# A nanobody against a bacterial DUF2442 domain-containing protein

The surface that this nanobody covers on its target, a bacterial DUF2442 domain-containing protein, is made of short helices, loops and a stretch of strand. Aromatic and aliphatic side chains lie there next to exposed backbone and acidic residues.

Target sequence: MYWDVVEARVLGTLEFAVTFADGLSGKVKILPTHLYGVFEKLRDPDFFKELRVTDGFVSWPGDIDIAPDAMYREIKSKGTWVLE

Starting nanobody: QVQLVESGGGLVQVGGSLRLSCVVSGSVSSLNILGWYRQAPGKRREMVADINVYGLRAYAGSVKGRFTISRDNAKKTSYLQMNNVKPEDTGVYYCRLESDGDYWGQGTQVTVSS

Co-folded model of the target and the binder:
């Protein structure tokens, strides 16, 4: 799919860059106030830095990932996605 | 009043597919986790998948790669796509909303037959 992630890298605290299969790129910033429940471990920088690209999406250890289609839409529209 | 209504349960053959839906009605906060849990007879209720409003997803290891959770925020609906089902997937599937409260649906039966 054109919204498949082909590359991702950590930029800093709860922030990463992505590149999509169609060449679109952008940044994602996650606010820590929205990381609770099963997602709370993403607040740990040592855990967050372990992100990787798996089968077209960004994933972390422990079977956590993020759906790429919403990320693509927001980045295409705004260049950056802040998850507030 | 918040209500969660599951649909899509039923009988499915081993290796088959089934899609569950959960519609949320009523007023909820903007920050929430929609999830699917399941309970087989004689076992405790277990997490199957969670998705938050941003599209972060978490899965039980036993379903990773076979089940996909998604949501449609405009319809206040979560979906669980169950592929390559196994007999151990049999159970009652409950929709969960974790928000400013903890809300559960009534459950929908999924039965995997050989």
């Amino acid at each position: 799919m054109y919204w498949d992630v082909v590359e991702a890298r950590v930029l800093g605290t709860l922030e990463f860059a992505v590149t999509f299969a169609d060449g679109l790129s952008g940044k994602v910033k996650i606010l820590p106030t929205h990381l609770y429940g099963v997602f709370e471990k993403l607040r740990d920088p040592d855990f967050f830095k372990e992100l990787r690209v798996t089968d077209g999406f960004v994933s972390w250890p422990g079977d956590i990932d993020i759906a790429p289609d919403a990320m693509y839409r927001e980045i295409k529209s705004k260049g950056t996605w802040v998850l507030e | 009043q918040v209500q969660l209504v599951e649909s899509g349960g039923g009988l499915v053959q081993v290796g088959g597919s089934l899609r569950l839906s959960c519609v949320v009605s009523g007023s909820v906060s903007s920050l929430n986790i929609l999830g699917w849990y399941r309970q087989a007879p004689g076992k405790r209720r277990e997490m199957v998948a969670d998705i938050n409003v941003y599209g972060l997803r978490a899965y039980a290891g036993s379903v990773k790669g076979r089940f996909t959770i998604s949501r449609d925020n405009a319809k206040k609906t979560s979906y669980l796509q169950m592929n390559n089902v196994k007999p151990e997937d049999t159970g009652v599937y409950y929709c969960r909303l974790e928000s400013d409260g903890d809300y559960w649906g009534q459950g929908t039966q999924v039965t995997v037959s050989s």

Residues are numbered sequentially along each chain, not by an antibody scheme. All structures and binding effects here are computed, and none is an experimental measurement. Each mutant makes one replacement in the running best, which at first is the starting nanobody.

## Phenylalanine in place of Tyr59

The Phe59 variant is predicted to bind the target about as well as the running best. This CDR2 position makes a backbone-to-backbone hydrogen bond with target Asp63, which phenylalanine keeps. The tyrosine hydroxyl appears to add little, and the starting design stays in place.

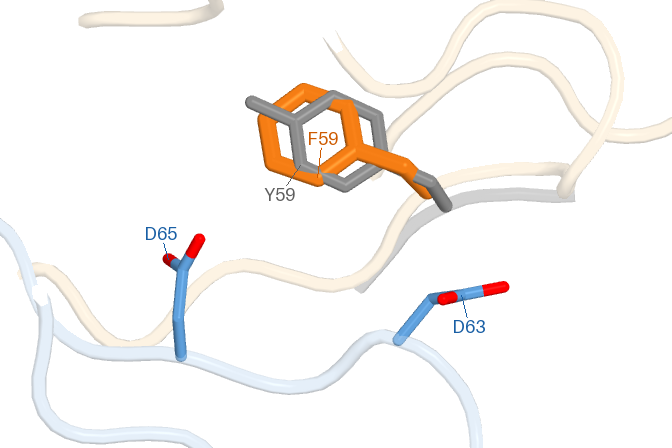
Phenylalanine (orange) in place of binder Tyr59 (gray), with target Asp63 and Asp65 in blue. In every panel, a dashed line is a polar contact in that particular model; the text counts only contacts that most of the models share.

## Asparagine in place of Arg57

For the binder carrying Asn57, the modelled association is strongly disfavored relative to the running best. Arg57, in CDR2, pairs its backbone with that of target Asp65, forms a salt bridge with the same residue, and packs against it and Ala67. Asparagine is too short and lacks the charge to reproduce that bridge, a likely cause of the loss, although the mutant has no reliable pose to inspect. Arg57 stays.

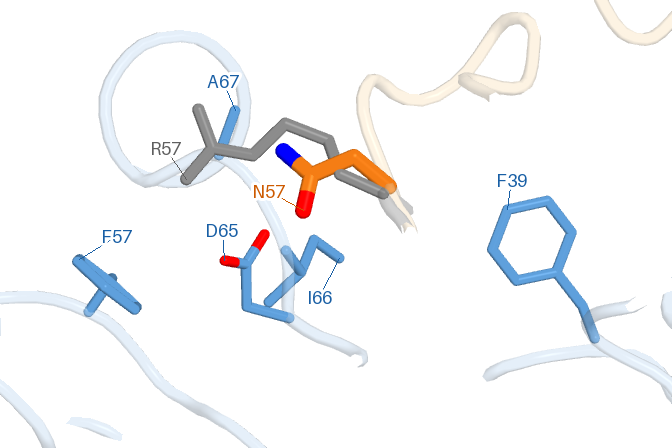
Asparagine in place of Arg57, laid onto the earlier design's pose, with target Phe57, Asp65 and Ala67.

## Phenylalanine in place of Ile33

The complex with the binder bearing Phe33 is predicted to be much looser than with the running best. Both side chains at this CDR1 position rest against target Tyr36 and Phe39. In the mutant, however, binder Asp50 loses contact with target Val38, and binder Glu98 with Tyr36. The ring may be too bulky for the space, so isoleucine is retained.

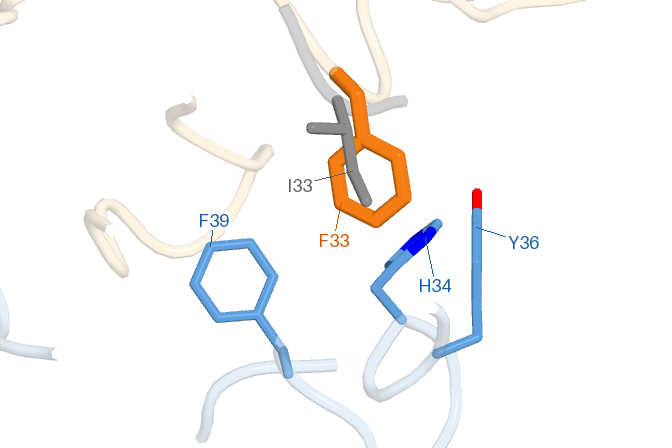
Phenylalanine in place of Ile33, with target His34, Tyr36 and Phe39.

## Methionine in place of Ala58

Methionine at CDR2 position 58 is computed to be binding-neutral. Alanine touches target Val38 and Phe39, while the longer methionine keeps Val38 and exchanges Phe39 for Ile64. Trading one hydrophobic contact for another seems to come out even, and the replacement is not carried forward.

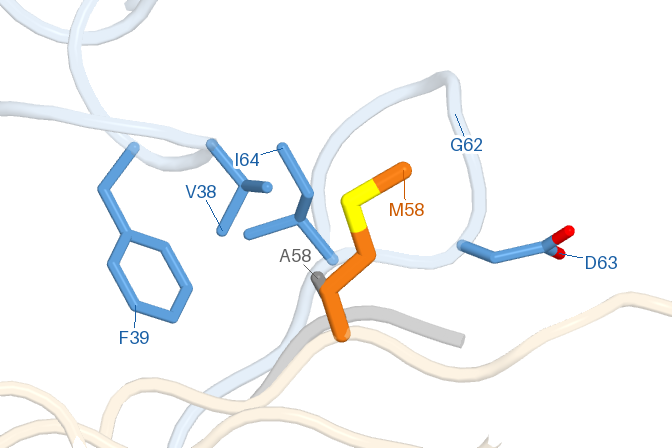
Methionine in place of Ala58, with target Val38, Phe39 and Ile64.

## Serine in place of Tyr54

The Ser54 variant is expected to bind about as well as the running best. Tyr54, in CDR2, packs against target His34, Leu83 and Glu84 and hydrogen bonds to His34 and the Glu84 backbone. Serine keeps only the His34 bond and the Leu83 contact, while binder Asn52 gains a hydrogen bond to the His34 backbone. Either that compensates or the ring contributes less than its contacts suggest. Tyr54 remains.

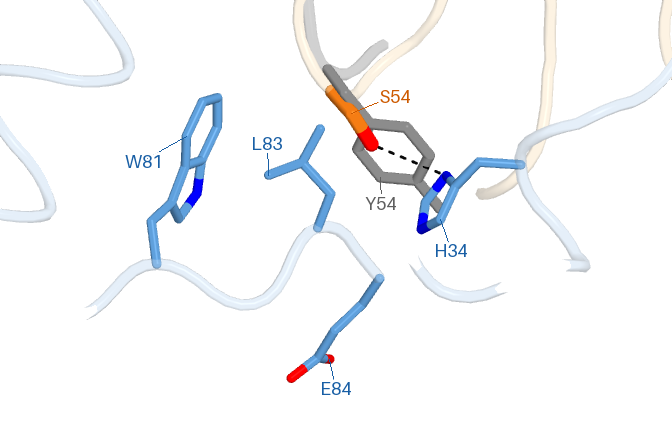
Serine in place of Tyr54, with target His34, Leu83 and Glu84.

## Valine in place of Leu56

With Val56, the predicted association is heavily disfavored relative to the running best. Leu56 reaches from CDR2 into a hydrophobic pocket formed by target Phe39, Leu42, Trp60 and Ile66. Valine is also nonpolar, but it is shorter and branches next to the backbone, so it probably leaves the pocket underfilled. The mutant cannot be placed on the target with confidence and is dropped.

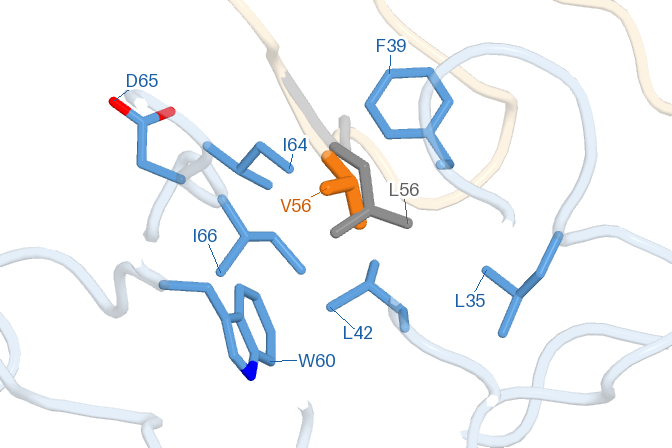
Valine in place of Leu56, with target Phe39, Leu42, Trp60 and Ile66.

## Threonine in place of Arg57

The complex with the binder bearing Thr57 is modelled as far looser than with the running best, and no dependable pose emerges. Threonine generally suits strand-like backbone, but like asparagine it offers no positive charge to target Asp65 and little length for packing. This suggests that the arginine side chain matters beyond the backbone pairing, and it is kept.

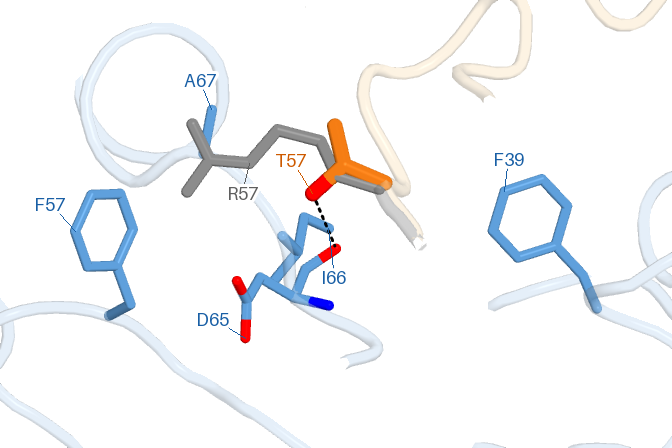
Threonine in place of Arg57, laid onto the earlier design's pose, with target Asp65, Ile66 and Ala67.

## Tyrosine in place of Leu31

Tyrosine at CDR1 position 31 is a predicted gain for binding. Leucine packs against target His34 and makes a backbone hydrogen bond to Tyr36. Tyrosine preserves both and also reaches target Thr33, which plausibly outweighs binder Glu98 losing its packing on Tyr36. This mutant becomes the running best.

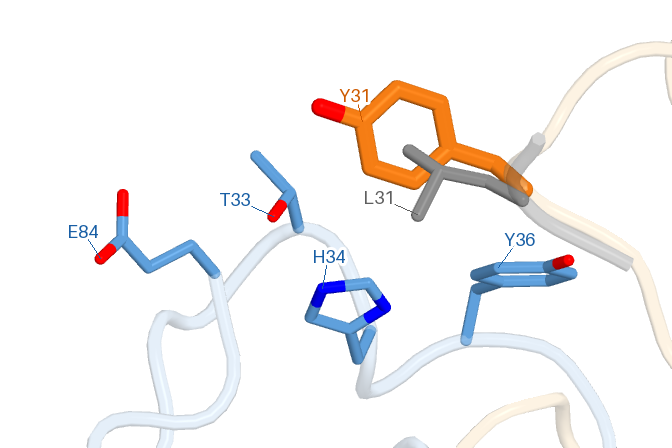
Tyrosine in place of Leu31, with target Thr33, His34 and Tyr36.

## Serine in place of Asn52

The Ser52 variant is predicted to bind worse than the running best. Both residues at this CDR2 position touch target Phe39, so the contacts do not explain the drop. The smaller serine may cover the ring less fully or support the loop less well. Asn52 stays.

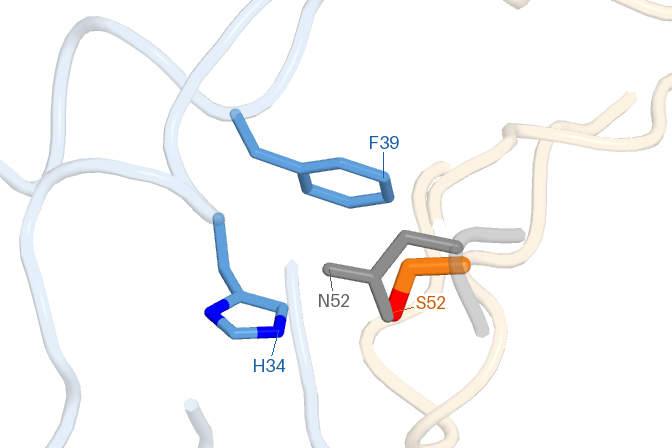
Serine in place of Asn52, with target His34 and Phe39.

## Asparagine in place of Arg57, revisited

For the binder carrying Asn57, now alongside Tyr31, the computed association is again strongly disfavored relative to the running best. Its position on the target is too uncertain to interpret. The change in CDR1 apparently cannot make up for removing arginine's salt bridge and packing at target Asp65, and the mutant is discarded.

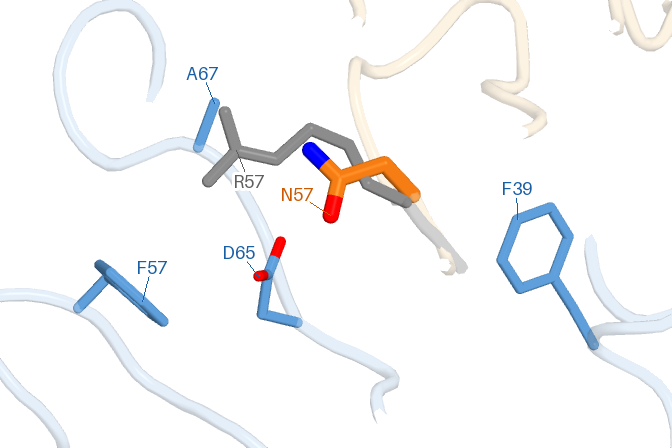
Asparagine in place of Arg57, laid onto the earlier design's pose, with target Phe39, Asp65 and Ala67.

## Histidine in place of Tyr59

The complex with the binder bearing His59 is predicted to be about as tight as with the running best. The backbone bond to target Asp63 survives this change of ring too. Elsewhere, binder Glu98 gains a backbone hydrogen bond to target Tyr36, and binder Tyr54 stops packing on target Glu84, with no evident net effect. The running best is unchanged.

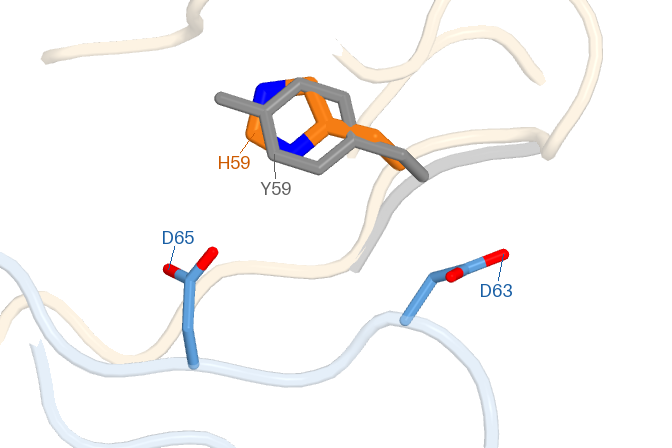
Histidine in place of Tyr59, with target Asp63 and Asp65.

## Glutamate in place of Asp50

Glutamate at CDR2 position 50 is binding-neutral in the model. Aspartate lies against target Val38 in the running best, and glutamate does the same. The extra methylene preserves the charge and finds no new partner, which fits the unchanged outcome. Asp50 is retained.

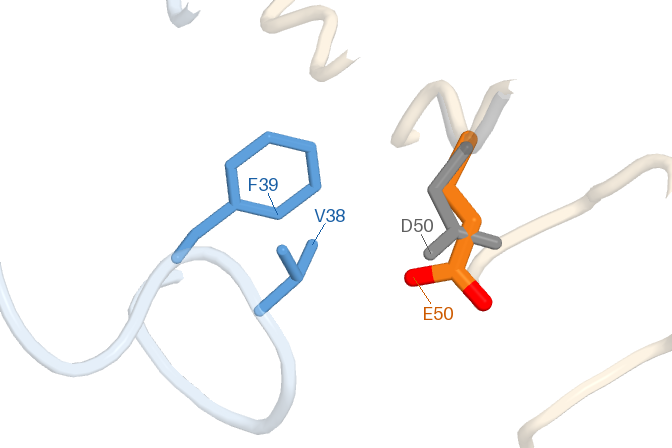
Glutamate in place of Asp50, with target Val38 and Phe39.

## Leucine in place of Ile51

The Leu51 variant is expected to bind much worse than the running best. Either side chain at this CDR2 position only grazes target Phe39, but CDR1 contacts rearrange. Binder Tyr31 loses its packing on target His34 and its backbone bond to Tyr36. Binder Asn32 exchanges its backbone bond to Tyr36 for side-chain bonding and packing, and binder Asp50 regains target Phe39. Isoleucine's shape may help position the binding loops from within the nanobody, and it stays.

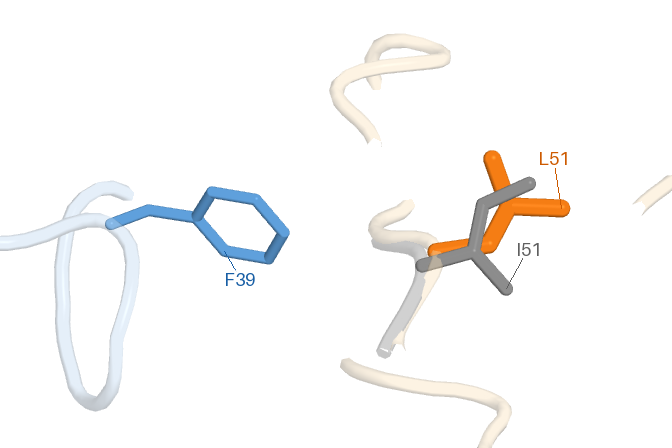
Leucine in place of Ile51, with target Phe39.

## Glutamate in place of Leu56

For the binder carrying Glu56, the predicted association is far less favorable than for the running best, with no trustworthy pose. Occupying leucine's place would bury a carboxylate among target Phe39, Leu42, Trp60 and Ile66, with no positive charge to offset the loss of water. Together with valine, this suggests that the pocket needs both nonpolar character and sufficient reach. Leu56 is kept.

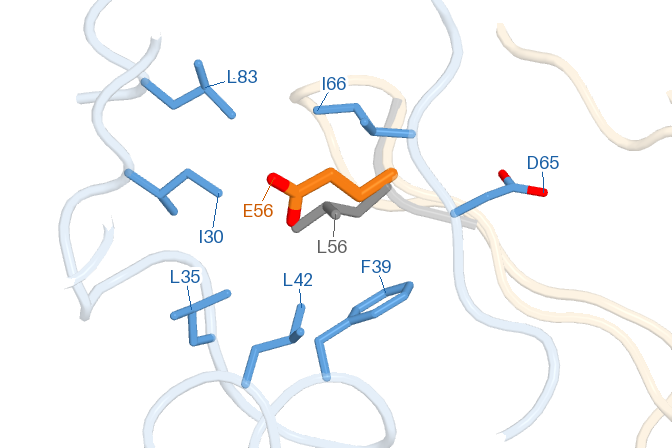
Glutamate in place of Leu56, laid onto the earlier design's pose, with target Phe39, Leu42 and Ile66.

## Phenylalanine in place of Gly55

The complex with the binder bearing Phe55 is predicted to be tighter than with the running best. Glycine at this CDR2 position offers only a backbone hydrogen bond to the backbone of target Ala67. Phenylalanine keeps it and lays its ring against target Ala70 and Trp81, covering more nonpolar surface. Binder Asn52 also gains a bond to the target His34 backbone, but that appeared with Ser54 without an overall benefit, so the packing is the likelier cause. Phe55 joins Tyr31 in the running best.

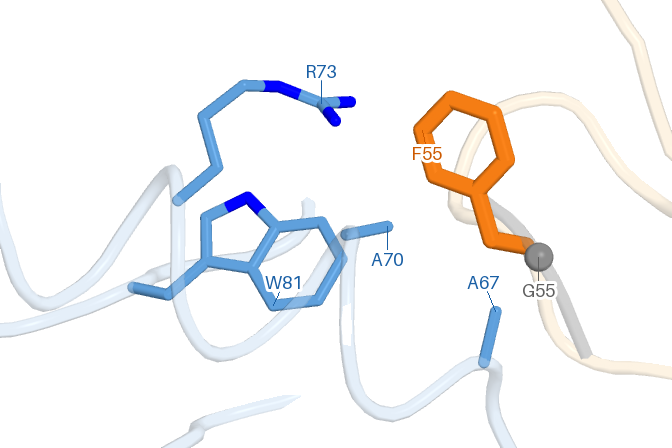
Phenylalanine in place of Gly55, with target Ala67, Ala70 and Trp81.

## Histidine in place of Tyr54

Histidine at position 54 is predicted to be neutral for binding. Tyr54 now packs against target His34, Trp81, Leu83 and Glu84. Histidine keeps all but Glu84 and adds a hydrogen bond to His34. As with serine, a smaller polar residue seems to serve about equally well, and tyrosine remains.

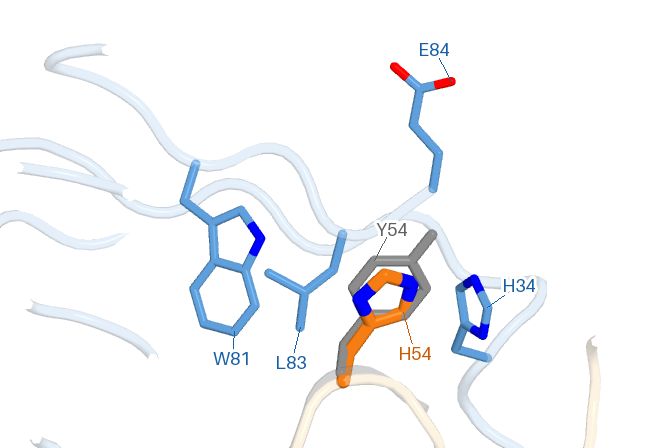
Histidine in place of Tyr54, with target His34, Trp81, Leu83 and Glu84.

## Arginine in place of Tyr59

The Arg59 variant is computed to bind about as well as the running best. Although target Asp63 and Asp65 are close, arginine merely brushes them and forms no salt bridge. The backbone bond to Asp63 also disappears without apparent cost, suggesting that this position contributes little. The replacement is not adopted.

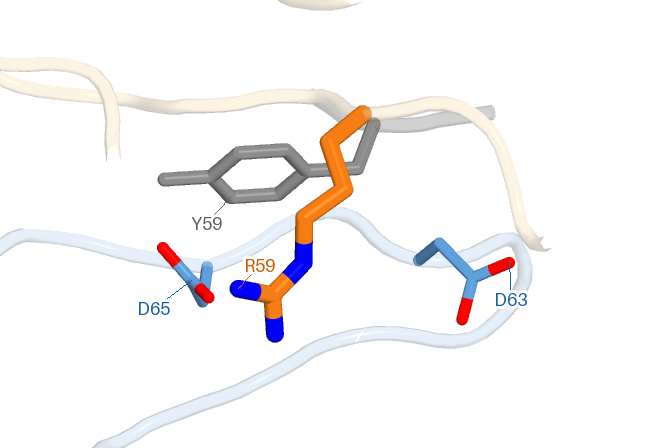
Arginine in place of Tyr59, with target Asp63 and Asp65.

## Asparagine at position 31

For the binder carrying asparagine in place of Tyr31, the modelled association is favored over the running best. By now tyrosine retains its contacts with target His34 and Tyr36 but no longer packs on Thr33. Asparagine keeps the same contacts and adds a hydrogen bond to the Thr33 backbone, so engaging Thr33 may matter more than side-chain size. Elsewhere, binder Asp50 regains target Phe39, binder Asn32 loses its backbone bond to Tyr36, and binder Tyr54 loses its packing on target Glu84. Asn31 is carried forward.

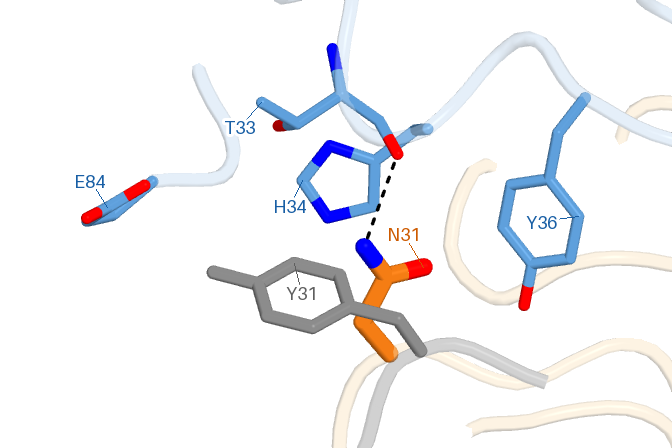
Asparagine in place of Tyr31, with target Thr33, His34 and Tyr36.

## The resulting design and what the target favors

The best design overall has asparagine in place of Leu31 and phenylalanine in place of Gly55. It is predicted to bind far better than the starting nanobody, with a confidently modelled interface.

Final nanobody: QVQLVESGGGLVQVGGSLRLSCVVSGSVSSNNILGWYRQAPGKRREMVADINVYFLRAYAGSVKGRFTISRDNAKKTSYLQMNNVKPEDTGVYYCRLESDGDYWGQGTQVTVSS

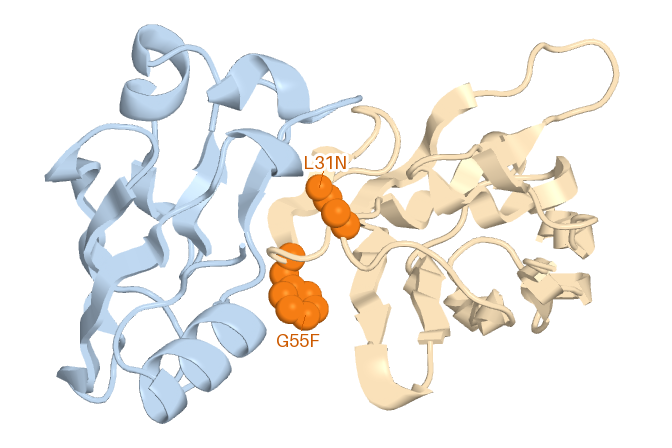
The final complex, with the target pale blue, the binder pale orange and the side chains that differ from the start as orange spheres.

The predictions favor an interface carried mainly by CDR2, whose backbone pairs with target Asp65 and Ala67. Along that stretch, they favor an aromatic ring at binder position 55 against target Ala70 and Trp81, leucine at 56 in the hydrophobic pocket, and a long, positive arginine at 57 against Asp65. In CDR1, they favor asparagine at 31, bonding to the target Thr33 backbone, and isoleucine at 33 beside target Tyr36 and Phe39.

Binder positions 50, 54, 58 and 59 tolerate the replacements tried without a predicted gain. The changes to avoid are a shorter or charged side chain at 56, a short neutral one at 57, a bulky ring at 33 and, less severely, serine at 52. The predictions also favor leaving Ile51 alone, even though it hardly contacts the target.